# Side-chain substitutions in a minibinder against a Vibrio TerD family protein

An aspartate stands out on the binding surface of this TerD family protein from Vibrio, placing a negative charge beside a hydrophobic patch built around two phenylalanines. A 66-residue minibinder directed at this surface was varied by a script, each design being made from the best so far, the incumbent. Every structure was computed, and every statement about binding was inferred from those structures without measurement.

Target sequence: MAINLEKGSSINLNKVEPALTKLKLGLGWDLLANEPPLDLDCSIFICSNDAQQQPKLISDSHFVFYNNLKCPQNAVVHEGDNRTGEGDGDDEVIHIDLPNVDPKATELSIFVTIHNDQGSFSKVNTSYIRLYNELSGNLIAEYRLGQEFANESAVQFGSLVRNGSEWSFHAVGAGYQLGLGDIVAGYQ

Starting binder: QRNFTALRYFAANGSIEALDELFEKYAERGITDPDDFLAESPYFEPVKDDPEFRKRLEELAREARQ

In silico complex, binder last:
């Protein structure tokens, strides 16, 4: 049975899903009634900590988004536009080969932003991130957000945090009134 | 001033001001050829043949050779 996460909670993925190697992130959303389609983009910031213990992108290649679908060694792969999107469940899919993630990486920060347009999450009824064991197909956990983001244009859903050989997912749910480029500036 | 990631993002996504600024940073490092500029990051693959992007990049390279 999948674990439903609350804001601020965390889960050790390797303890609840023994032998986990390939993680799949599925992100999806529903709009409020009568809203036109809205494109949200998922981005992964593959980070190490700076001297002030703040997560910073390891390099521009470690920023995985629609203009850079794969990080070095392909440990994190964004599916991009090769999905249909119509009635298929998850709207955005990211594949992560956890053992192959850059050894310097301590955190993978997971953001969703509004594609190309002025807009806000106020039009989003509910959204989620689901964590799957890709090899077994098991749904490990889900973190769902409601309508708490009135003027925000970006949300950090969570972070994958490494401790030794194990990974935990931290449910963050933090909203920002920033576009993706400005968020990136905070990680450099 | 070590990180150019945001500047690369904006340049690849339609900001001429970001492209101009990024080119100046690359030129300070000796990178002034358009093809070398484009090879520095995968961000530019979707736009490398965009006429407006390519036109501005070649103008900047031409100015740097003077």
């Amino acid at each position: 049975m999948a674990i439903n996460l609350e804001k601020g909670s965390s889960i050790n993925l390797n303890k609840v899903e023994p032998a986990l190697t390939k993680l799949k992130l599925g992100l999806g959303w529903d709009l409020l009634a009568n809203e036109p389609p809205l494109d949200l983009d998922c981005s992964i910031f593959i980070c190490s900590n700076d001297a002030q213990q703040q997560p910073k992108l390891i390099s521009d290649s470690h920023f995985v988004f629609y203009n850079n679908l794969k990080c070095p060694q392909n440990a994190v792969v964004h599916e991009g536009d090769n999905r249909t999107g119509e009635g298929d469940g998850d709207d955005e899919v990211i594949h992560i080969d956890l053992p192959n993630v850059d050894p310097k990486a301590t955190e993978l920060s997971i953001f969703v932003t509004i594609h190309n347009d002025q807009g806000s999450f106020s039009k989003v009824n509910t959204s989620y991130i689901r964590l799957y064991n890709e090899l077994s197909g098991n749904l490990i956990a889900e973190y769902r957000l409601g309508q708490e983001f009135a003027n925000e244009s970006a949300v950090q859903f969570g972070s994958l945090v490494r401790n030794g050989s194990e990974w935990s997912f931290h449910a963050v749910g933090a909203g920002y009134q920033l576009g993706l480029g400005d968020i990136v500036a905070g990680y450099q | 001033q070590r990180n150019f990631t945001a500047l690369r993002y904006f340049a690849a996504n339609g900001s001429i001001e970001a492209l101009d600024e990024l080119f100046e940073k690359y030129a300070e490092r000796g990178i002034t050829d358009p093809d070398d500029f484009l090879a520095e990051s995968p961000y530019f693959e979707p736009v490398k043949d965009d006429p407006e992007f390519r036109k501005r990049l070649e103008e900047l390279a031409r100015e740097a050779r003077q």

In the starting model the aspartate, target D60, formed a salt bridge with binder R8 and hydrogen bonds with binder S41 and, through its backbone, binder Y43. Along the binder's first helix, T5 lay against target L57, D60, F63 and V184, A6 against target A185, Y9 against target F65, L180 and G181, and F10 against target G181.

## 1. Position 43

With Y to N at position 43, the binder was far less likely to bind, by the model. The loop tyrosine had rested on target D60, F63, F65 and N68, whereas the variant could not be placed reliably. Asparagine is probably too small and polar to cover the phenylalanines. The starting design remained the incumbent.

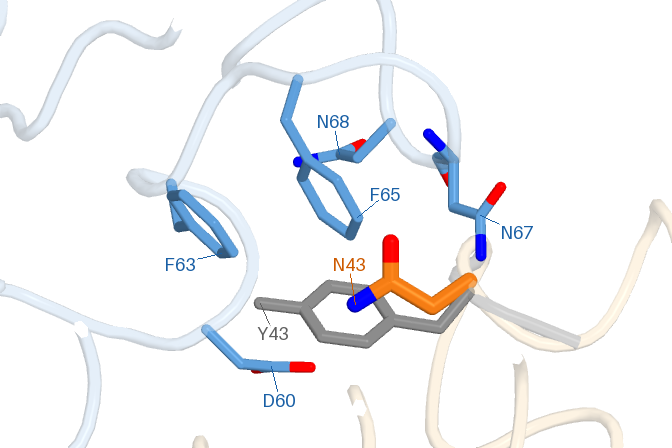
Y to N at position 43, laid onto the incumbent's pose, with the old side chain gray, the new one orange, and target D60, F63, F65 and N68 blue. In every panel, a dashed line is a polar contact in that particular model; the text follows the consensus of the predictions, so the two can differ.

## 2. Position 4

Substituting F to A at position 4 gave a design predicted to bind more weakly, and it was dropped. The phenylalanine had only grazed target Q188, so its contacts do not explain why the variant lacked a dependable pose.

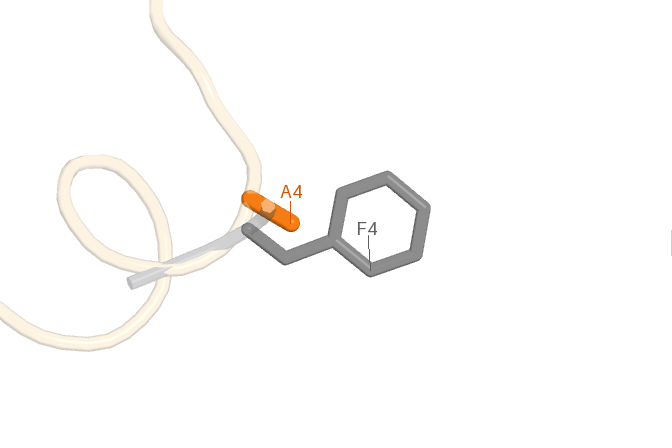
F to A at position 4, with no target residue near enough to draw.

## 3. Positions 6 and 40

A design combining A to G at position 6 with E to D at position 40 was predicted to bind far more weakly. Binder A6 had sat against target A185, its backbone hydrogen-bonded to target Q188, while binder E40 hardly reached target D60. No convincing complex emerged. Glycine may have removed packing and loosened the first helix, although neither substitution was tested alone.

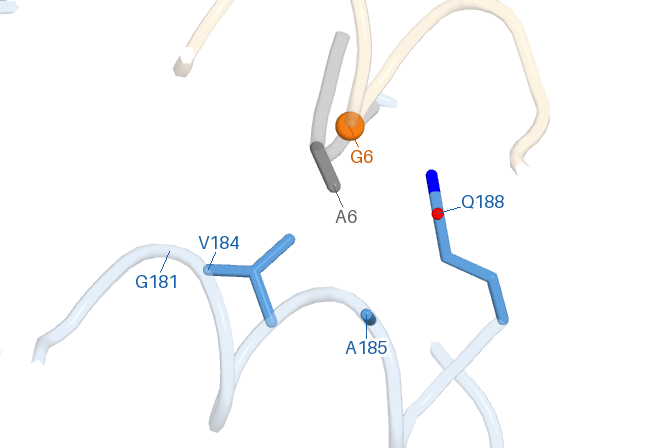
A to G at position 6, with target G181, V184, A185 and Q188.

## 4. Position 4

The substitution F to Y at position 4 left the binder about as likely to bind, by the model, and the incumbent stood. Either ring merely brushed target Q188. Given the result with alanine, a large side chain here may help to shape the binder's own loop.

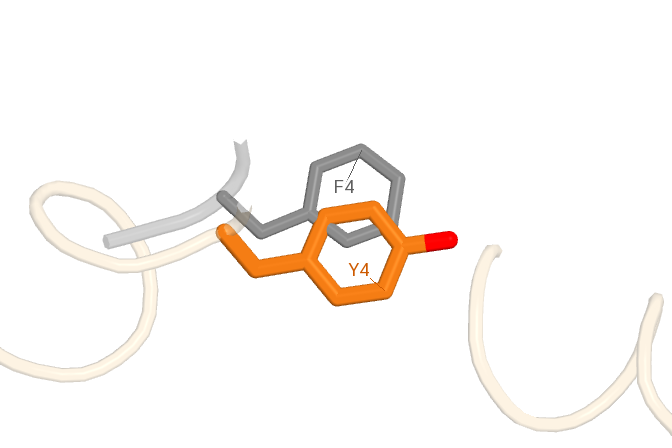
F to Y at position 4, with no target residue within drawing distance.

## 5. Position 6

After A to W at position 6, the design was predicted to bind much more weakly. Alanine had fitted closely against A185 in a target helix, and the tryptophan variant had no trustworthy placement. There is probably too little room between the helices for an indole ring.

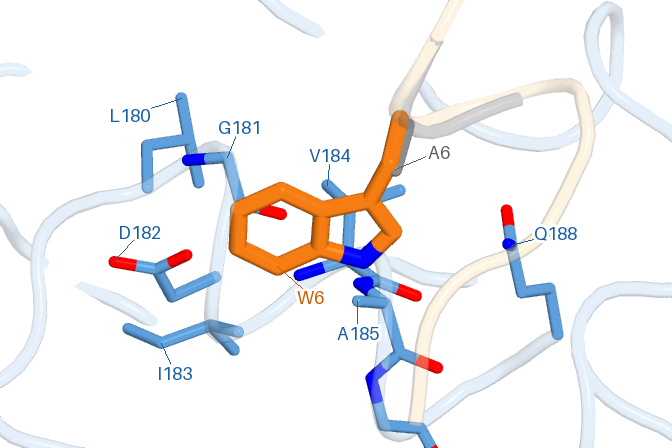
A to W at position 6, overlaid on the incumbent's pose beside target G181, V184, A185 and Q188.

## 6. Positions 5 and 41

Together, T to G at position 5 and S to E at position 41 made binding far less likely, by the model, and left the pose uncertain. Glycine removed the side chain that had met target L57, D60, F63 and V184. Glutamate replaced a hydrogen-bond partner of target D60 with a like charge. Either change could account for the loss.

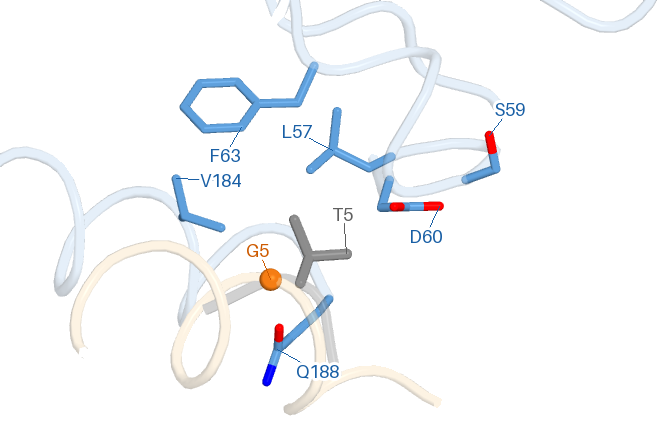
T to G at position 5, superimposed on the incumbent's pose among target L57, D60, F63 and V184.

## 7. Positions 2 and 41

The pairing of R to L at position 2 with S to R at position 41 was predicted to bind far more weakly. Binder R2 had only skimmed target I58, whereas binder S41 had hydrogen-bonded to target D60. Arginine complements that charge but may be too long for the serine's place. With both changes present and no reliable pose, this remained conjecture.

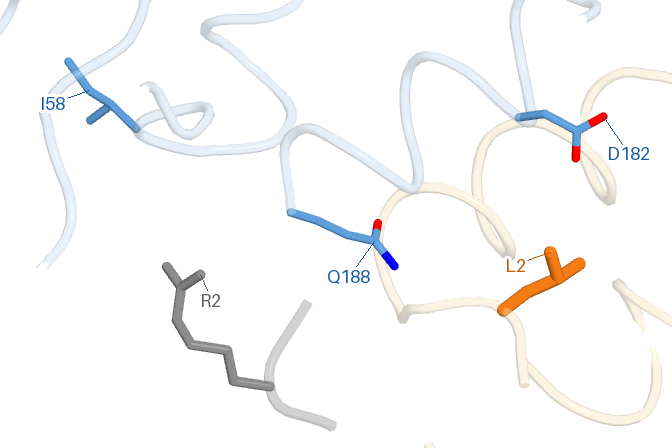
R to L at position 2, set on the incumbent's pose with target I58, D182 and Q188.

## 8. Positions 9 and 10

Carrying Y to F at position 9 and F to R at position 10, this design was predicted to bind more tightly and became the incumbent. Binder F9 gave up the tyrosine's hydrogen bond to target Y66, but kept its contacts with target F65, L180 and G181 and added F63. Binder R10 still lay against target G181, now hydrogen-bonding to its backbone and forming a salt bridge with target D182.

Nearby, binder T5 gained a hydrogen bond to target D60 while leaving L57 and F63, and binder R8 lost its packing against that aspartate. Both substitutions plausibly suited their surroundings, with a nonpolar ring in the hydrophobic patch and a cation at its acidic edge.

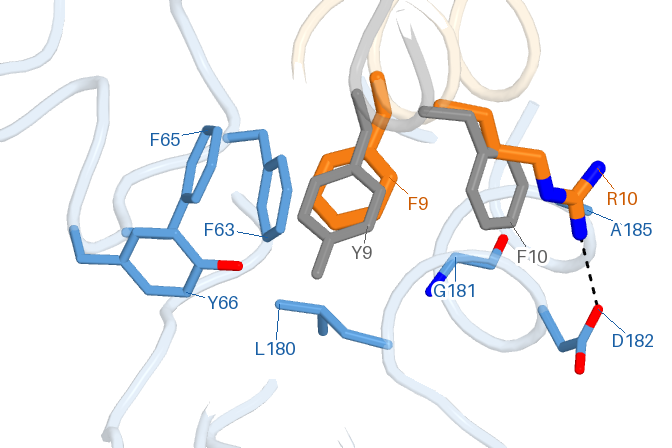
Y to F at position 9 and F to R at position 10, with target F63, F65, Y66, G181 and D182.

## 9. Position 10

Changing R to Q at position 10 made the new incumbent less likely to bind, by the model, so arginine was kept. Glutamine scarcely reached target G181, and both the hydrogen bond to that backbone and the salt bridge to target D182 disappeared. This single change suggested that arginine's charge and reach were useful in their own right.

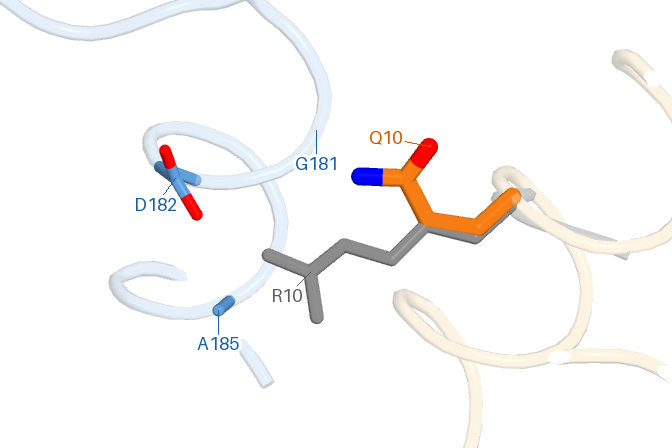
R to Q at position 10, near target G181, D182 and A185.

## 10. Position 43

The design with Y to L at position 43 was predicted to bind more tightly and took over as incumbent. Leucine stayed against target D60 and F65 but lost the tyrosine's contact with F63 and its hydrogen bond to the D60 backbone. The neighbouring binder P42 gained contact with target D60.

These contacts do not fully explain the gain, though a smaller side chain may have let the loop settle closer. Set beside the earlier asparagine, the result suggested that nonpolar packing mattered more here than a polar group.

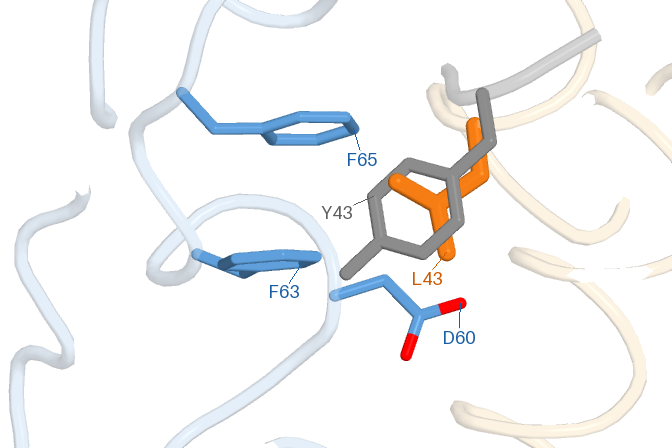
Y to L at position 43, against target D60, F63 and F65.

## 11. Positions 3 and 8

Introducing N to L at position 3 and R to A at position 8 made the binder more likely to bind, by the model, and both were carried forward. Position 3 exchanged a backbone hydrogen bond to target Q188 for packing against target L57 and S59. Alanine at position 8 gave up the salt bridge and made only glancing contact with target D60. Binder T5 regained target L57, and binder L43 reached target F63.

The added hydrophobic contact may have outweighed the salt bridge, and alanine also suits a helix, but the effects of the two substitutions were not separated.

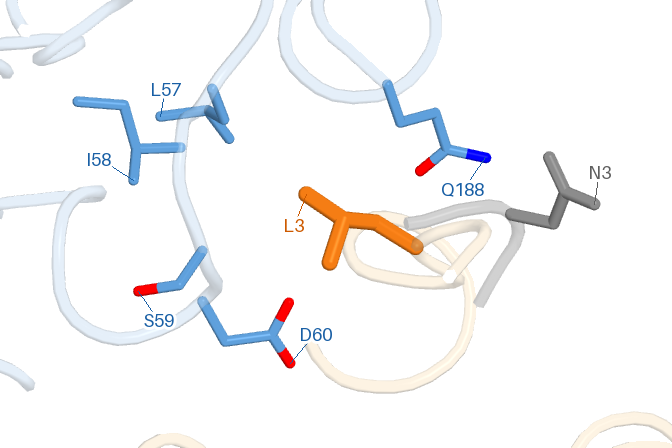
N to L at position 3, with target L57, S59, D60 and Q188.

## 12. Positions 9 and 43

With F to I at position 9 and L to M at position 43, the binder was predicted to bind far more weakly than the incumbent. Both original residues had lain on target F63 and F65, and the variant found no secure pose. Because the replacements were also hydrophobic, shape probably mattered at one or both sites: isoleucine lacks a flat ring, and methionine is more flexible than leucine.

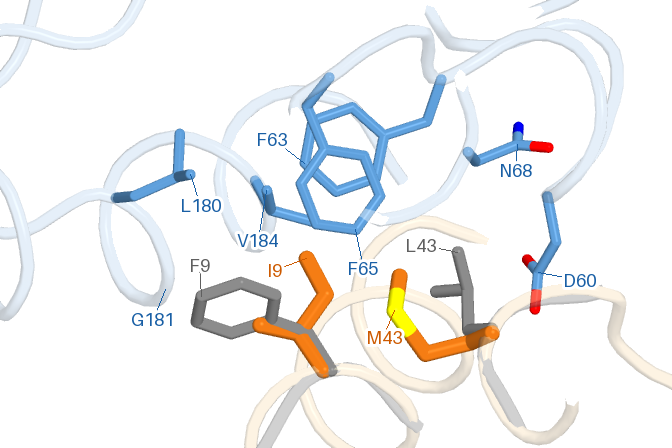
F to I at position 9 and L to M at position 43, placed on the incumbent's pose with target D60, F63, F65 and L180.

## 13. Positions 8 and 43

Binding became much less likely, by the model, after A to N at position 8 and L to I at position 43. Binder A8 had been marginal to the interface, while binder L43 had covered target D60, F63 and F65. The new complex was too uncertain to interpret. Asparagine may have destabilized the helix, or isoleucine's branch near the backbone may have strained the loop.

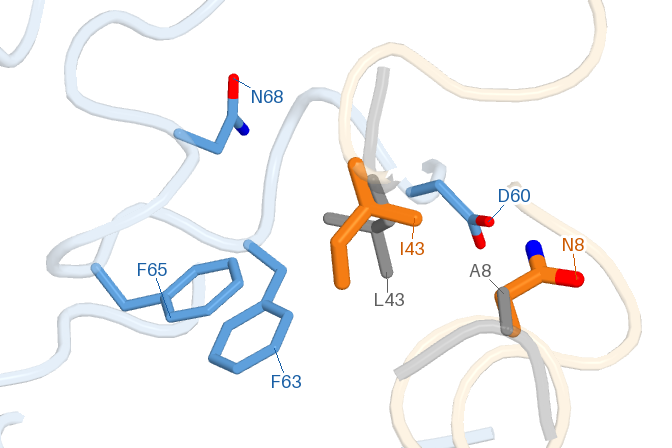
A to N at position 8 and L to I at position 43, overlaid on the incumbent's pose near target D60, F63, F65 and N68.

## 14. Positions 4 and 13

A design bearing F to H at position 4 and N to V at position 13 was predicted to bind much more weakly. Histidine grazed target Q188 as phenylalanine had, and valine kept a faint contact with target Y66 while brushing N67. The clearest change was that binder L3 came away from target L57. Such small shifts do not readily explain so large a decline.

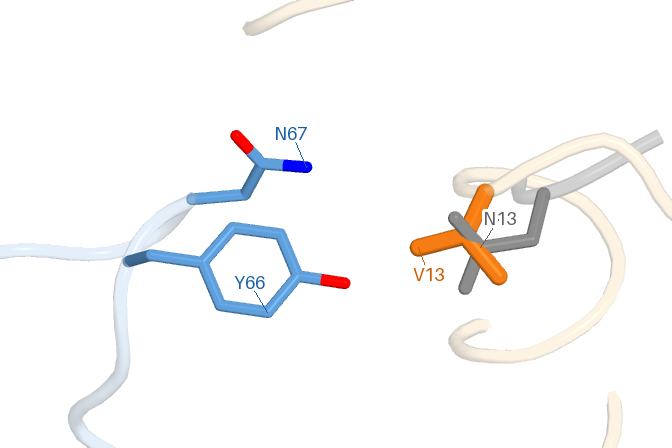
N to V at position 13, beside target Y66 and N67.

## 15. Positions 9 and 43

The substitutions F to M at position 9 and L to Y at position 43 left the binder far less likely to bind, by the model. The incumbent's packing over target F63 and F65 gave way to an unreliable pose. Tyrosine had been accommodated earlier, though less well than leucine, so losing the ring at position 9 probably added to the cost.

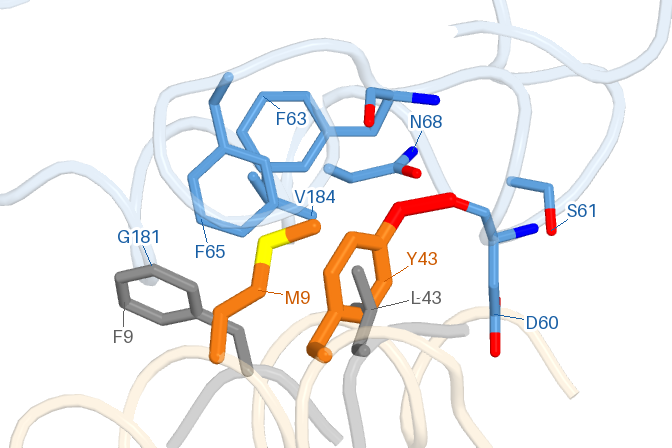
F to M at position 9 and L to Y at position 43, with target D60, F63, F65 and G181.

## 16. Positions 3 and 42

When L to I at position 3 accompanied P to L at position 42, the design was predicted to bind far more weakly. Binder L3 had met target L57 and S59, and binder P42 had nestled against target D60, S61 and N68. No firm placement was obtained. Removing proline may have relaxed the loop, although a poorer fit of isoleucine could not be excluded.

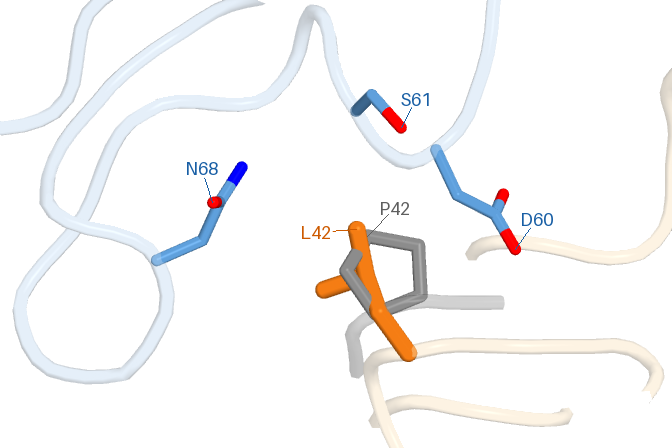
P to L at position 42, near target D60, S61 and N68.

## 17. Position 5

On its own, T to Y at position 5 made binding far less likely, by the model. Threonine had fitted among target L57, D60 and V184, hydrogen-bonding to D60 and, through its own backbone, to target Q188. The variant could not be positioned with confidence, probably because the ring was too large for this enclosed site.

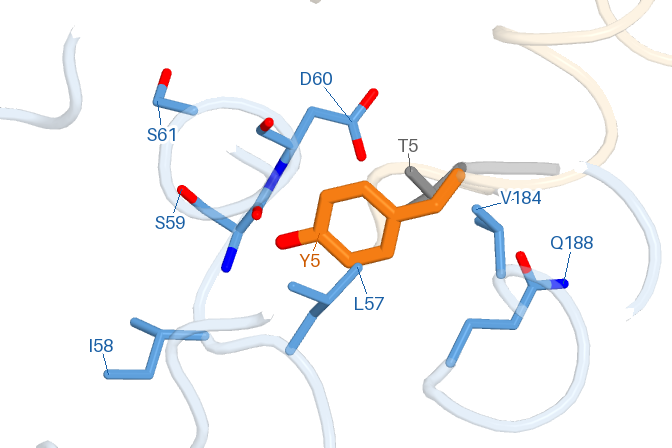
T to Y at position 5, laid onto the incumbent's pose among target L57, D60, V184 and Q188.

## 18. Position 43

The binder with L to P at position 43 was predicted to bind far more weakly, and the incumbent was retained. Leucine had spanned target D60, F63 and F65, whereas proline yielded no credible complex. Its short ring probably could not reach the phenylalanines, and a second proline after binder P42 may have distorted the loop.

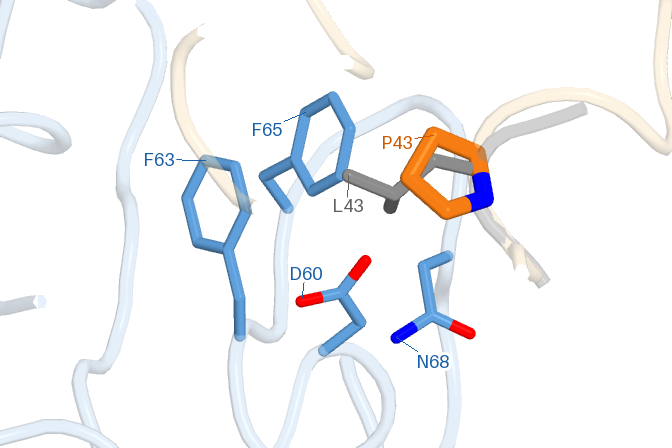
L to P at position 43, superimposed on the incumbent's pose with target D60, F63, F65 and N68.

## The resulting interface

Design 11 was the best overall, with a confidently modelled interface, and was predicted to bind far more tightly than the starting binder. It carried N to L at position 3, R to A at position 8, Y to F at position 9, F to R at position 10 and Y to L at position 43.

Final binder: QRLFTALAFRAANGSIEALDELFEKYAERGITDPDDFLAESPLFEPVKDDPEFRKRLEELAREARQ

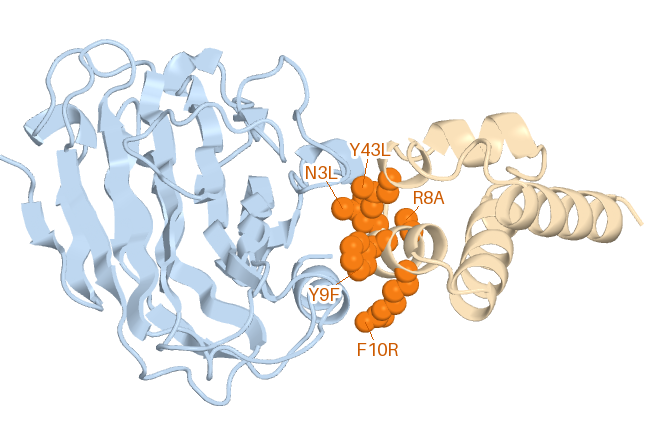
The whole final complex, with the target pale blue, the binder pale orange and side chains that differ from the start as orange spheres.

The predictions favored well-fitted nonpolar side chains over target F63 and F65, namely phenylalanine at binder position 9 and leucine at 43. Around target D60 they favored compact neutral residues, with threonine at binder position 5 and serine at 41 supplying hydrogen bonds and proline at 42 supplying packing. A salt bridge to that aspartate was dispensable when alanine at binder position 8 came with leucine at 3, which lay against target L57 and S59. Charge appeared more useful at binder position 10, where arginine reached target D182. Alanine suited binder position 6, opposite target A185, and phenylalanine or tyrosine suited position 4 despite little contact.

The clearest things to avoid in the binder, by the model, were bulky rings at positions 5 and 6, alanine at 4, glutamine at 10, and asparagine or proline at 43. Glycine in the first helix, long charged residues at 41, loss of the proline at 42, and isoleucine or methionine at 9 or 43 also appeared unfavorable, although that evidence came only from paired substitutions.